# Fitting a helical minibinder to an EthD domain

How should a binder meet a surface where charges sit among hydrophobic side chains? On the EthD domain-containing protein from Sphingomonadales, this site combines such a mixed helix with loops whose amides and exposed backbone need hydrogen-bond partners.

Target: MAKHILLALTNPVEGRDAEYNDWYNNVAYPTYKSLPGLVPLGRFKAIDVPHMFPFEMDNQFQYLSMYYFESDDAIAFMERIKATFAERPEYVFSQDIDQSRFFEPIFVALGDVNFEPIDRYEALKR

Starting binder, 89 residues in three helices: HFRFFRSFWFLRVLNSRGGSRESRDRLARWLELDIKLGMNQFRSLLEQYKESVANGDSPERTQYLLKQLIRTARQLIELMAELQRVRSQ

Folding the sequences together gives this model.
């Protein structure tokens, strides 16, 4: 099965960061974590750093959630995920998330990638 | 620019994999799921709007919720129209 990552690139509604993060941490992320076949890789916040290269686009997203999955048909996998969401009427978007700046791209691995857990203590000892 | 159909690129990818019955069935199934998800969202927004009115929230908050409700309804109407078009092929 091919290895994939799903990125959830999101923004809070302006001025609603605290409410957005409360909802995300207590509702959205646990919901995604409960989905069959998705392996959560964590949540991240964008930092403001200068562009490395002059042709770079500006980052449009303040937050990232990363997920890993394996599938022979990513569209069928995502169809099953959508069906699971559809069966959970309690999973709805907060009004604190800016739906006009929301993007969930999926990428397939081009070669050999390693998403196996690396014990952080072992990695840090090295 | 209508940004309403920003996600239609993905739906066109499903459709462009062929004119086969299997491709159309998968697209129809995907649209059915989007409609179900949108209905869940619409129901939640309606409850939030009713609560906002009942609690006497600011007009700005109440009108924001109404705009989101209307946006969701428009998205549902377009999804239903697309599903009908796909099923008639």
């Amino acid at each position: 099965m091919a290895k994939h990552i799903l990125l959830a690139l999101t923004n809070p509604v302006e001025g609603r960061d605290a409410e957005y993060n409360d909802w995300y941490n207590n509702v959205a992320y646990p919901t995604y974590k409960s989905l069959p076949g998705l392996v959560p890789l964590g949540r991240f916040k964008a930092i403001d750093v200068p562009h490395m290269f002059p042709f770079e686009m500006d980052n449009q997203f303040q937050y990232l959630s990363m997920y890993y999955f394996e599938s022979d048909d990513a569209i069928a996998f995502m169809e099953r995920i959508k069906a699971t969401f559809a069966e959970r009427p309690e999973y709805v978007f907060s009004q604190d998330i800016d739906q006009s700046r929301f993007f969930e791209p999926i990428f397939v691995a081009l070669g050999d990638v390693n998403f196996e857990p690396i014990d952080r203590y072992e990695a840090l000892k090295r | 620019h209508f940004r309403f159909f920003r996600s239609f690129w993905f739906l066109r990818v499903l459709n462009s994999r062929g004119g086969s019955r299997e491709s159309r069935d998968r697209l129809a199934r995907w649209l059915e799921l989007d409609i179900k998800l949108g209905m869940n969202q619409f129901r939640s927004l309606l409850e939030q709007y009713k609560e906002s009115v009942a609690n006497g929230d600011s007009p700005e908050r109440t009108q924001y919720l109404l705009k989101q409700l209307i946006r969701t309804a428009r998205q549902l109407i377009e999804l239903m129209a697309e599903l009908q078009r796909v099923r008639s092929q």

All structures and effects here were computed, and none has been confirmed by experiment. Each candidate was built on the running best and compared with it.

## Candidate 1: L37→I, S44→R

On binder helix 2, L37 lay against target K82, F85 and A86, and S44 against target V92. The pair was predicted to be harmless and was not kept. Although the pose shifted, both replacements retained those partners, suggesting some tolerance for different shapes.

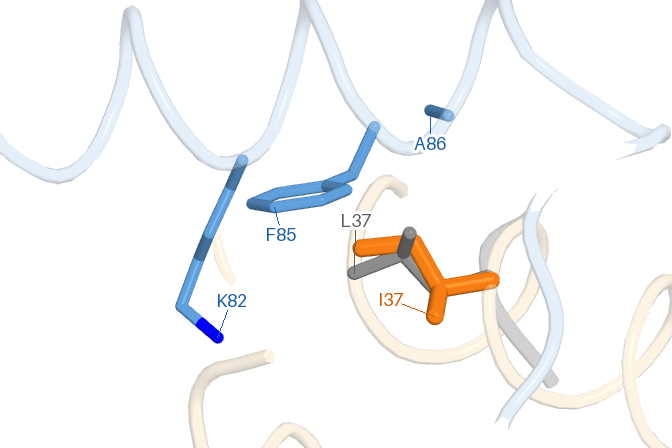
L37→I beside target K82, F85 and A86, with the old side chain gray, the new one orange and target residues blue. These views use one predicted model apiece and draw its polar contacts as dashes; some don't hold up in repeat predictions, and the text doesn't count them.

## Candidate 2: F10→K, Q41→M

F10, on binder helix 1, touched target I75, while Q41 on helix 2 met target F93 and hydrogen-bonded to its backbone. Computed binding held level, so the starting design stayed. K10 had no lasting contact, and M41 kept the packing without the hydrogen bond. Binder R17 reached target I75, perhaps offsetting a loss.

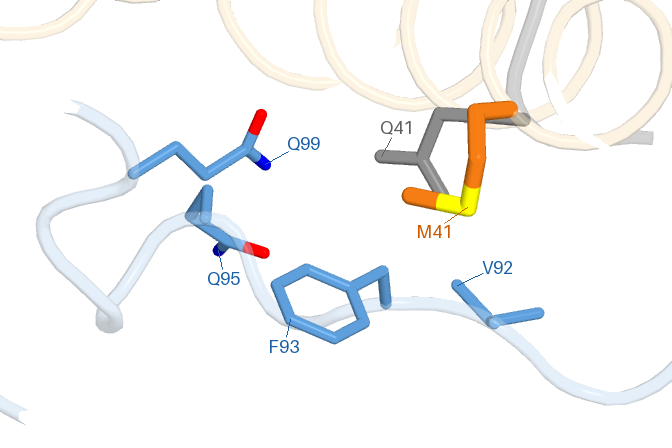
Q41→M with target V92, F93, Q95 and Q99.

## Candidate 3: F10→W, R61→Q

Besides replacing F10 at target I75, this changed R61 on binder helix 3, which sat near the like-charged target R16. The prediction showed no real difference, and neither mutation was retained. Both new residues lacked steady contacts, while binder K36 paired with target E87. Apparently F10 was dispensable.

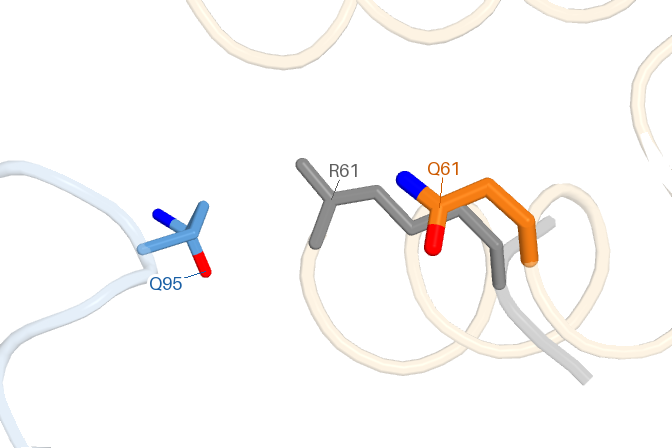
R61→Q near target Q95.

## Candidate 4: R17→F, R26→V, L33→T, L45→I

Binder loop residue R17 grazed target I75. On helix 2, R26 formed a salt bridge with target D73 and leaned on I75, L33 met target K82 and A83, and L45 had no regular partner.

This candidate came out behind in the prediction and was dropped. No reliable pose emerged. Losing the arginine's charge or the leucine's nonpolar surface could have mattered, but the mutations cannot be separated.

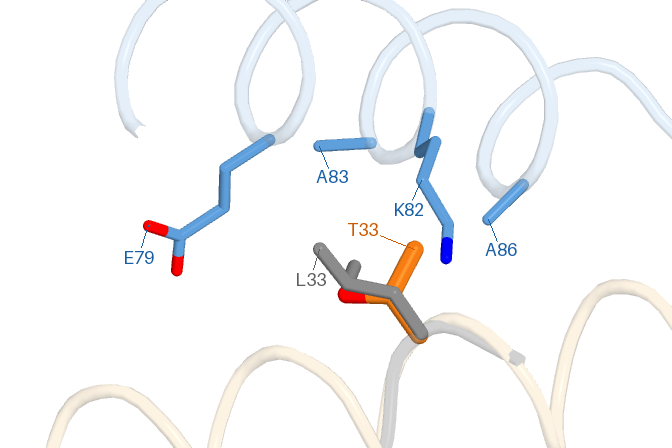
L33→T with target E79, K82, A83 and A86.

## Candidate 5: L45→N, I77→E

Neither L45 on binder helix 2 nor I77 on helix 3 had a persistent target contact. Computed binding went up, making this the running best.

N45 hydrogen-bonded to target Q95, while E77 stayed off the interface. Binder R26 gained a salt bridge to target E79, though binder Y64 lost its bond to the target Q95 backbone. Asparagine can both donate and accept hydrogen bonds, so it plausibly suited the neighboring glutamine, but E77 may also have contributed.

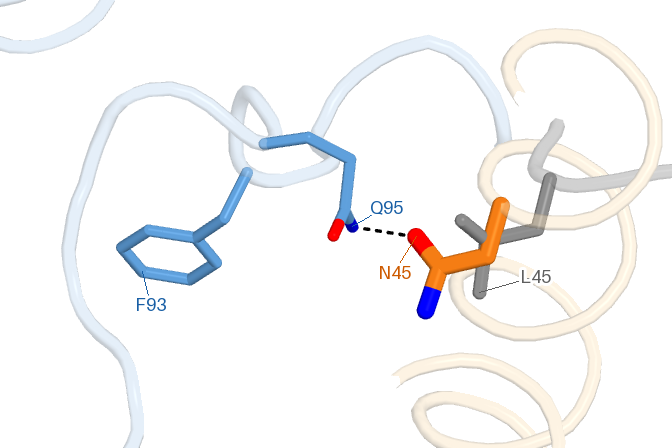
L45→N with target F93 and Q95.

## Candidate 6: L37→I, Q68→N

Binder L37 still rested on target K82, F85 and A86, and Q68 on helix 3 lay against target Q95. Together the mutations were predicted to be helpful, and both were carried forward.

I37 kept the same neighbors, whereas N68 formed a hydrogen bond to target Q95. The shorter amide may have been better placed. Candidate 1 also points toward N68, although L37→I was never tested alone.

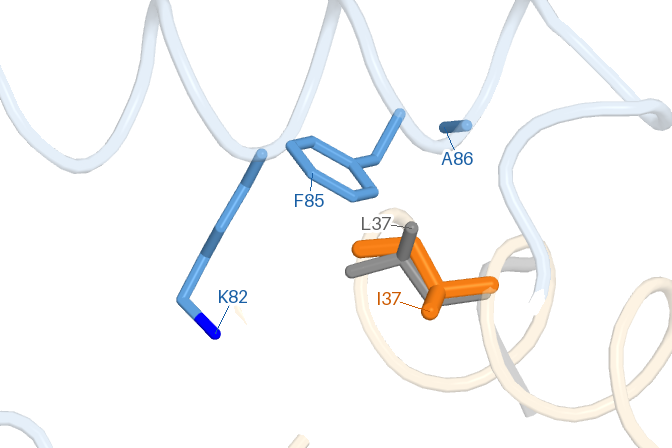
L37→I against target K82, F85 and A86.

## Candidate 7: R26→L, D34→Q, R61→F, L65→F

Binder R26 had salt bridges to target D73 and E79, and binder D34 to target K82. On helix 3, R61 now touched target R16 and paired with D96, while L65 met target Q95.

Computed binding fell sharply, and the candidate was discarded. The complex could not be placed with confidence. Removing charged partners along both helices is a likely cause, possibly compounded by the bulky rings.

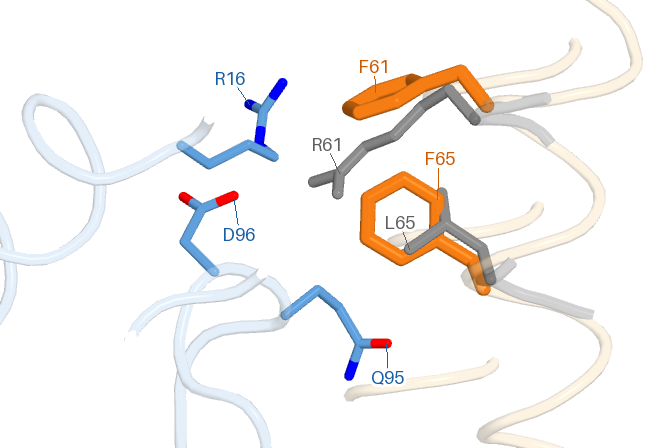
R61→F and L65→F laid onto the earlier design's pose, with target R16, Q95 and D96.

## Candidate 8: R17→H, W30→I, Y64→Q, Q84→A

W30 on binder helix 2 spanned target I75, M78, E79 and K82, and Y64 on helix 3 touched target V13. Binder R17 and Q84 had no stable partners. The set came out ahead in the prediction and became the running best.

I30 reached only target E79 and K82. Q64 kept target V13 and restored the bond to the Q95 backbone, while H17 and A84 remained unengaged. Binder N45 added a hydrogen bond to target Q99, and binder R71 met target S100. Smaller side chains may have let the polar groups settle into place, though no single mutation can be credited.

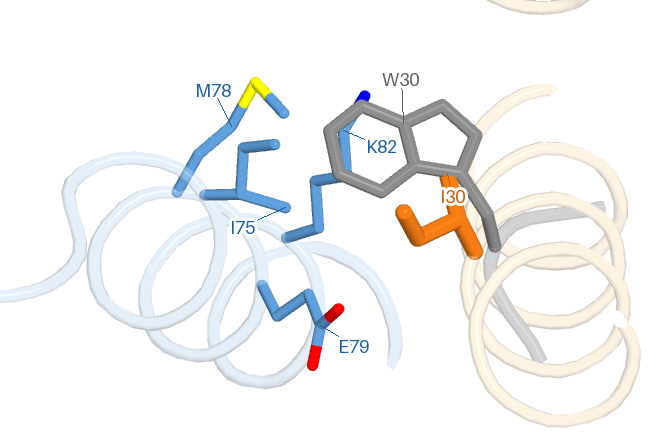
W30→I with target I75, M78, E79 and K82.

## Candidate 9: R3→S, L33→I, Q48→I, R71→D

Binder L33 touched target K82 and A83, Q48 on helix 2 met target Q95, and R71 on helix 3 met target S100. R3, in a binder loop, was unengaged. The combination was predicted to be harmful and was set aside.

I33 and I48 kept their partners, I33 added target E79, and S3 brushed target F102. However, D71 lost contact, and the bonds from binder N45 to target Q99 and binder Q64 to target Q95 disappeared. Disturbing that polar network probably outweighed the extra packing.

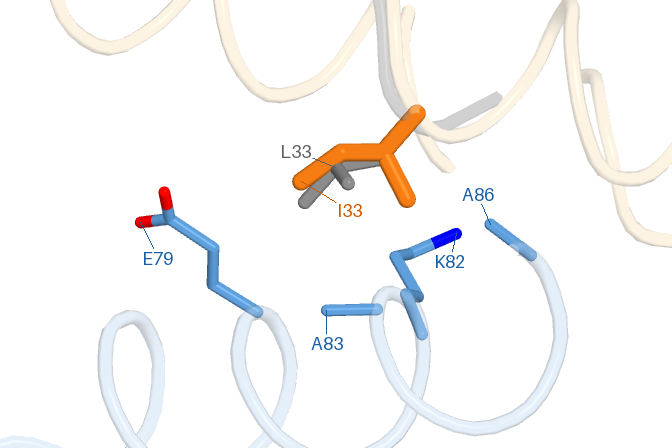
L33→I with target E79, K82, A83 and A86.

## Candidate 10: S44→A, Q48→A

One turn apart on binder helix 2, S44 touched target V92 and Q48 touched target Q95. Predicted binding improved, and this became the running best.

Both alanines preserved those contacts, and binder L33 also reached target E79. Alanine favors helices and has no polar side chain to bury, which may explain the gain, though the contacts changed little.

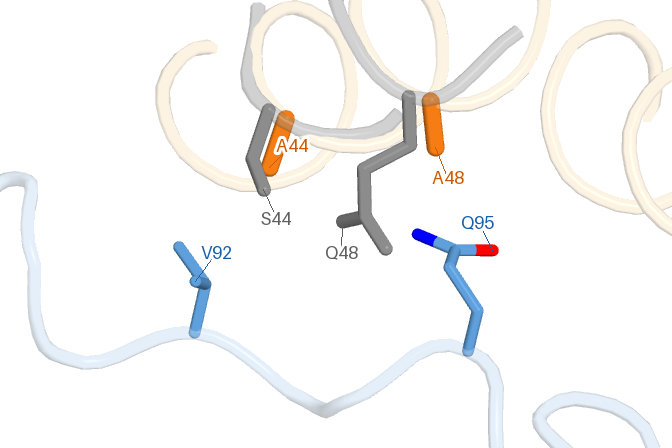
S44→A and Q48→A facing target V92 and Q95.

## Candidate 11: L33→I, N45→E

Binder L33 covered target E79, K82 and A83, while N45 hydrogen-bonded to target Q95 and Q99. This pair came out far behind in the prediction and was rejected.

The pose moved, I33 lost target E79, and E45 bonded only to target Q99. Binder N40 also lost a bond to the target F85 backbone. Glutamate is longer than asparagine and cannot normally donate a hydrogen bond, while isoleucine branches close to the backbone; either might have unsettled helix 2.

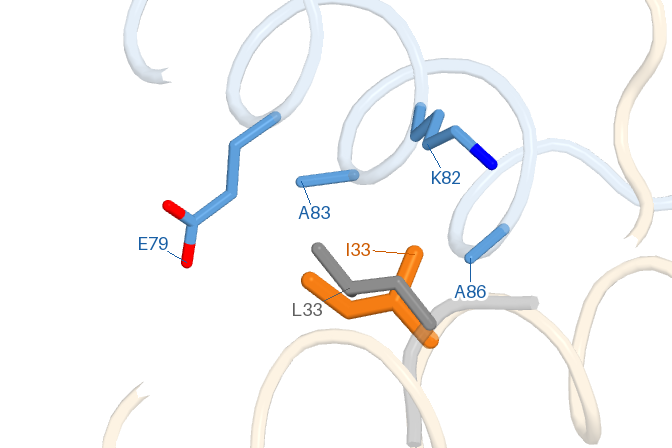
L33→I amid target E79, K82, A83 and A86.

## Candidate 12: R26→K, L33→M, D34→E, Q41→I

Along binder helix 2, R26 engaged target D73 and I75, L33 covered target E79, K82 and A83, and D34 paired with target K82. Q41 met target V92 and F93, bonding to the latter's backbone. Computed binding went down steeply, leaving the running best unchanged.

M33 and E34 kept their contacts, but K26 switched to target E79, and binder R29 lost its salt bridge there. I41 packed without hydrogen bonding. Since candidate 2 tolerated losing that bond, the rearranged charges seem a likelier cause, though unproven.

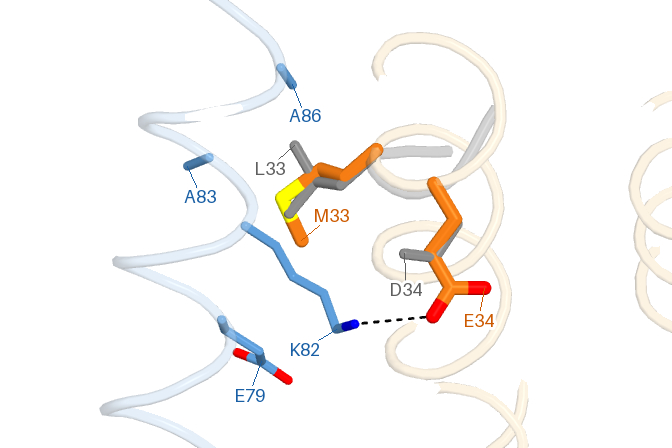
L33→M and D34→E with target E79, K82, A83 and A86.

## Candidate 13: A44→P, N45→A, R61→Q, L65→Y

Binder A44 touched target V92, N45 bonded to target Q95 and Q99, and L65 met target Q95. Binder R61 engaged target R16, D96 and the Q95 backbone. The mutations were predicted to be very harmful, and none was kept.

In a shifted pose, P44 still met target V92, but A45 and Q61 lost contact and Y65 only skimmed target Q95. Proline probably distorted the helix as polar partners were removed. R61→Q had been tolerated in candidate 3, when that arginine had no such bonds to lose.

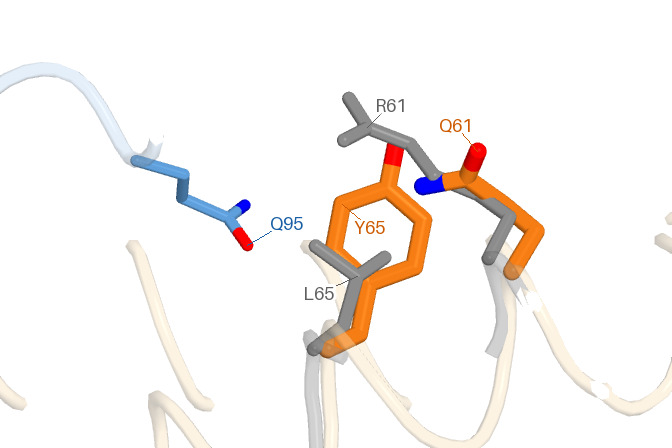
R61→Q and L65→Y near target Q95, with the old binder laid onto the new pose.

## Candidate 14: F5→Y, R26→W, N45→D, R71→Q

F5 on binder helix 1 touched target F103. Binder R26 engaged target D73 and I75, N45 bonded to target Q95 and Q99, and R71 met target S100. The candidate fell behind in the prediction and was not adopted.

Y5 lost contact, W26 kept only target I75, D45 bonded only to target Q95, and Q71 made glancing contacts. Binder R61 and Q64 also released the target Q95 backbone. The lost polar interactions plausibly added up.

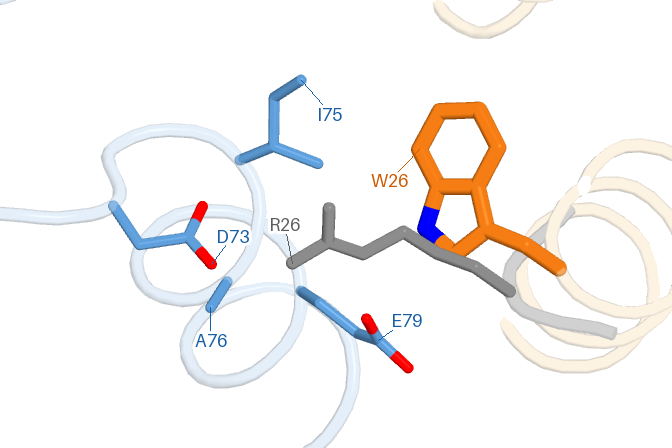
R26→W with target D73, I75, A76 and E79.

## Candidate 15: E47→K, L76→I

E47 on binder helix 2 and L76 on helix 3 made no consistent target contact. Changing them was predicted to be harmless, and the running best stood. The replacements also stayed clear, which probably explains why even a charge reversal mattered little.

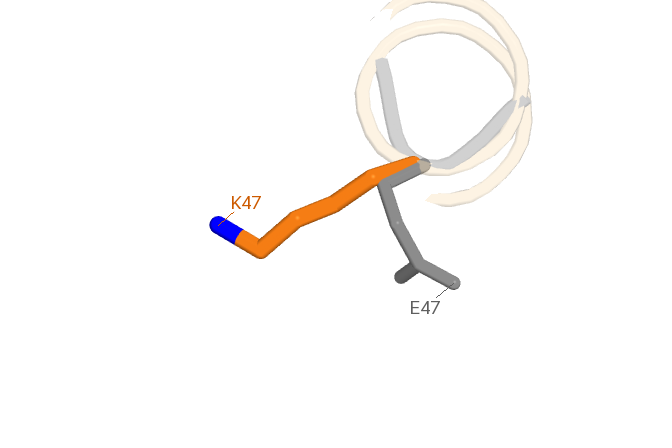
E47→K, with no target residue close enough to draw.

## Candidate 16: G38→L, I70→L

G38 on binder helix 2 and I70 on helix 3 likewise lacked target partners. Computed binding was essentially unchanged, so neither leucine was kept. They made no steady contact themselves. Binder R71 gained target Q99 while binder R29 lost its salt bridge to target E79, changes that perhaps canceled.

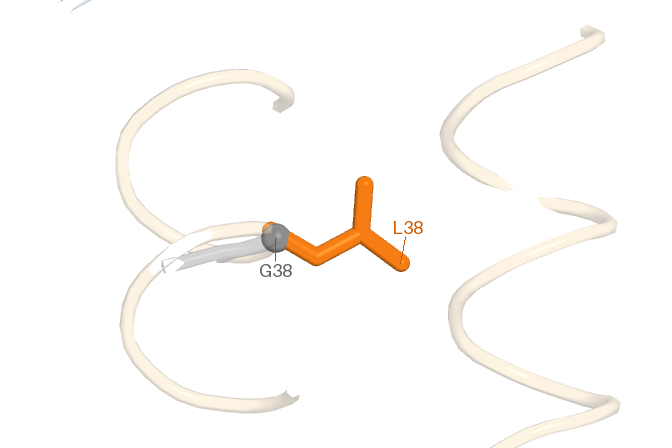
G38→L, with no target residue within drawing range.

## Candidate 17: E22→A, E47→K

Both glutamates sat on binder helix 2 without engaging the target. This pair finished level in the prediction and was left out. Neither replacement found a partner, suggesting that these charges had little bearing on the interface.

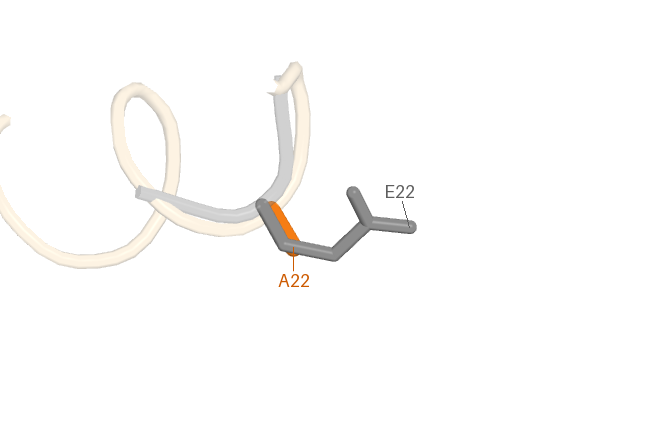
E22→A, with no target residue near enough to show.

## What the target favored

Candidate 10 was the overall best, far ahead of the start in the prediction and with a confidently modelled interface. It carried R17→H, W30→I, L37→I, S44→A, L45→N, Q48→A, Y64→Q, Q68→N, I77→E and Q84→A.

Final binder: HFRFFRSFWFLRVLNSHGGSRESRDRLARILELDIKIGMNQFRANLEAYKESVANGDSPERTQQLLKNLIRTARQLEELMAELARVRSQ

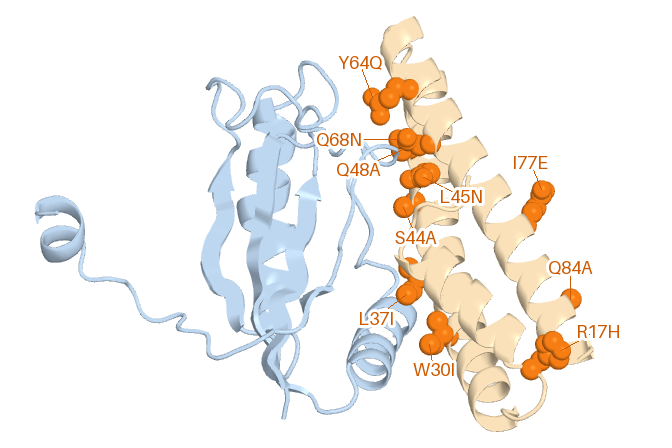
The final complex, with the target pale blue, the binder pale orange and side chains that differ from the start as orange spheres.

Against the target helix, the predictions favor aliphatic binder residues I30, L33 and I37, flanked by matching charges: binder R26 for target D73, R29 for target E79 and D34 for target K82.

Along the target loops, they favor amides. Binder N40 and Q41 bonded to target backbone, while N45, Q64 and N68 converged on target Q95, with N45 also reaching target Q99. Binder R61 supplied the charge for target D96, R71 met target S100, and alanine was enough at binder positions 44 and 48.

The predictions argue against proline within helix 2, stripping salt bridges, or replacing binder R26, L33 or N45, even with similar residues. Every candidate that replaced one of those three fell behind, although each carried other mutations too.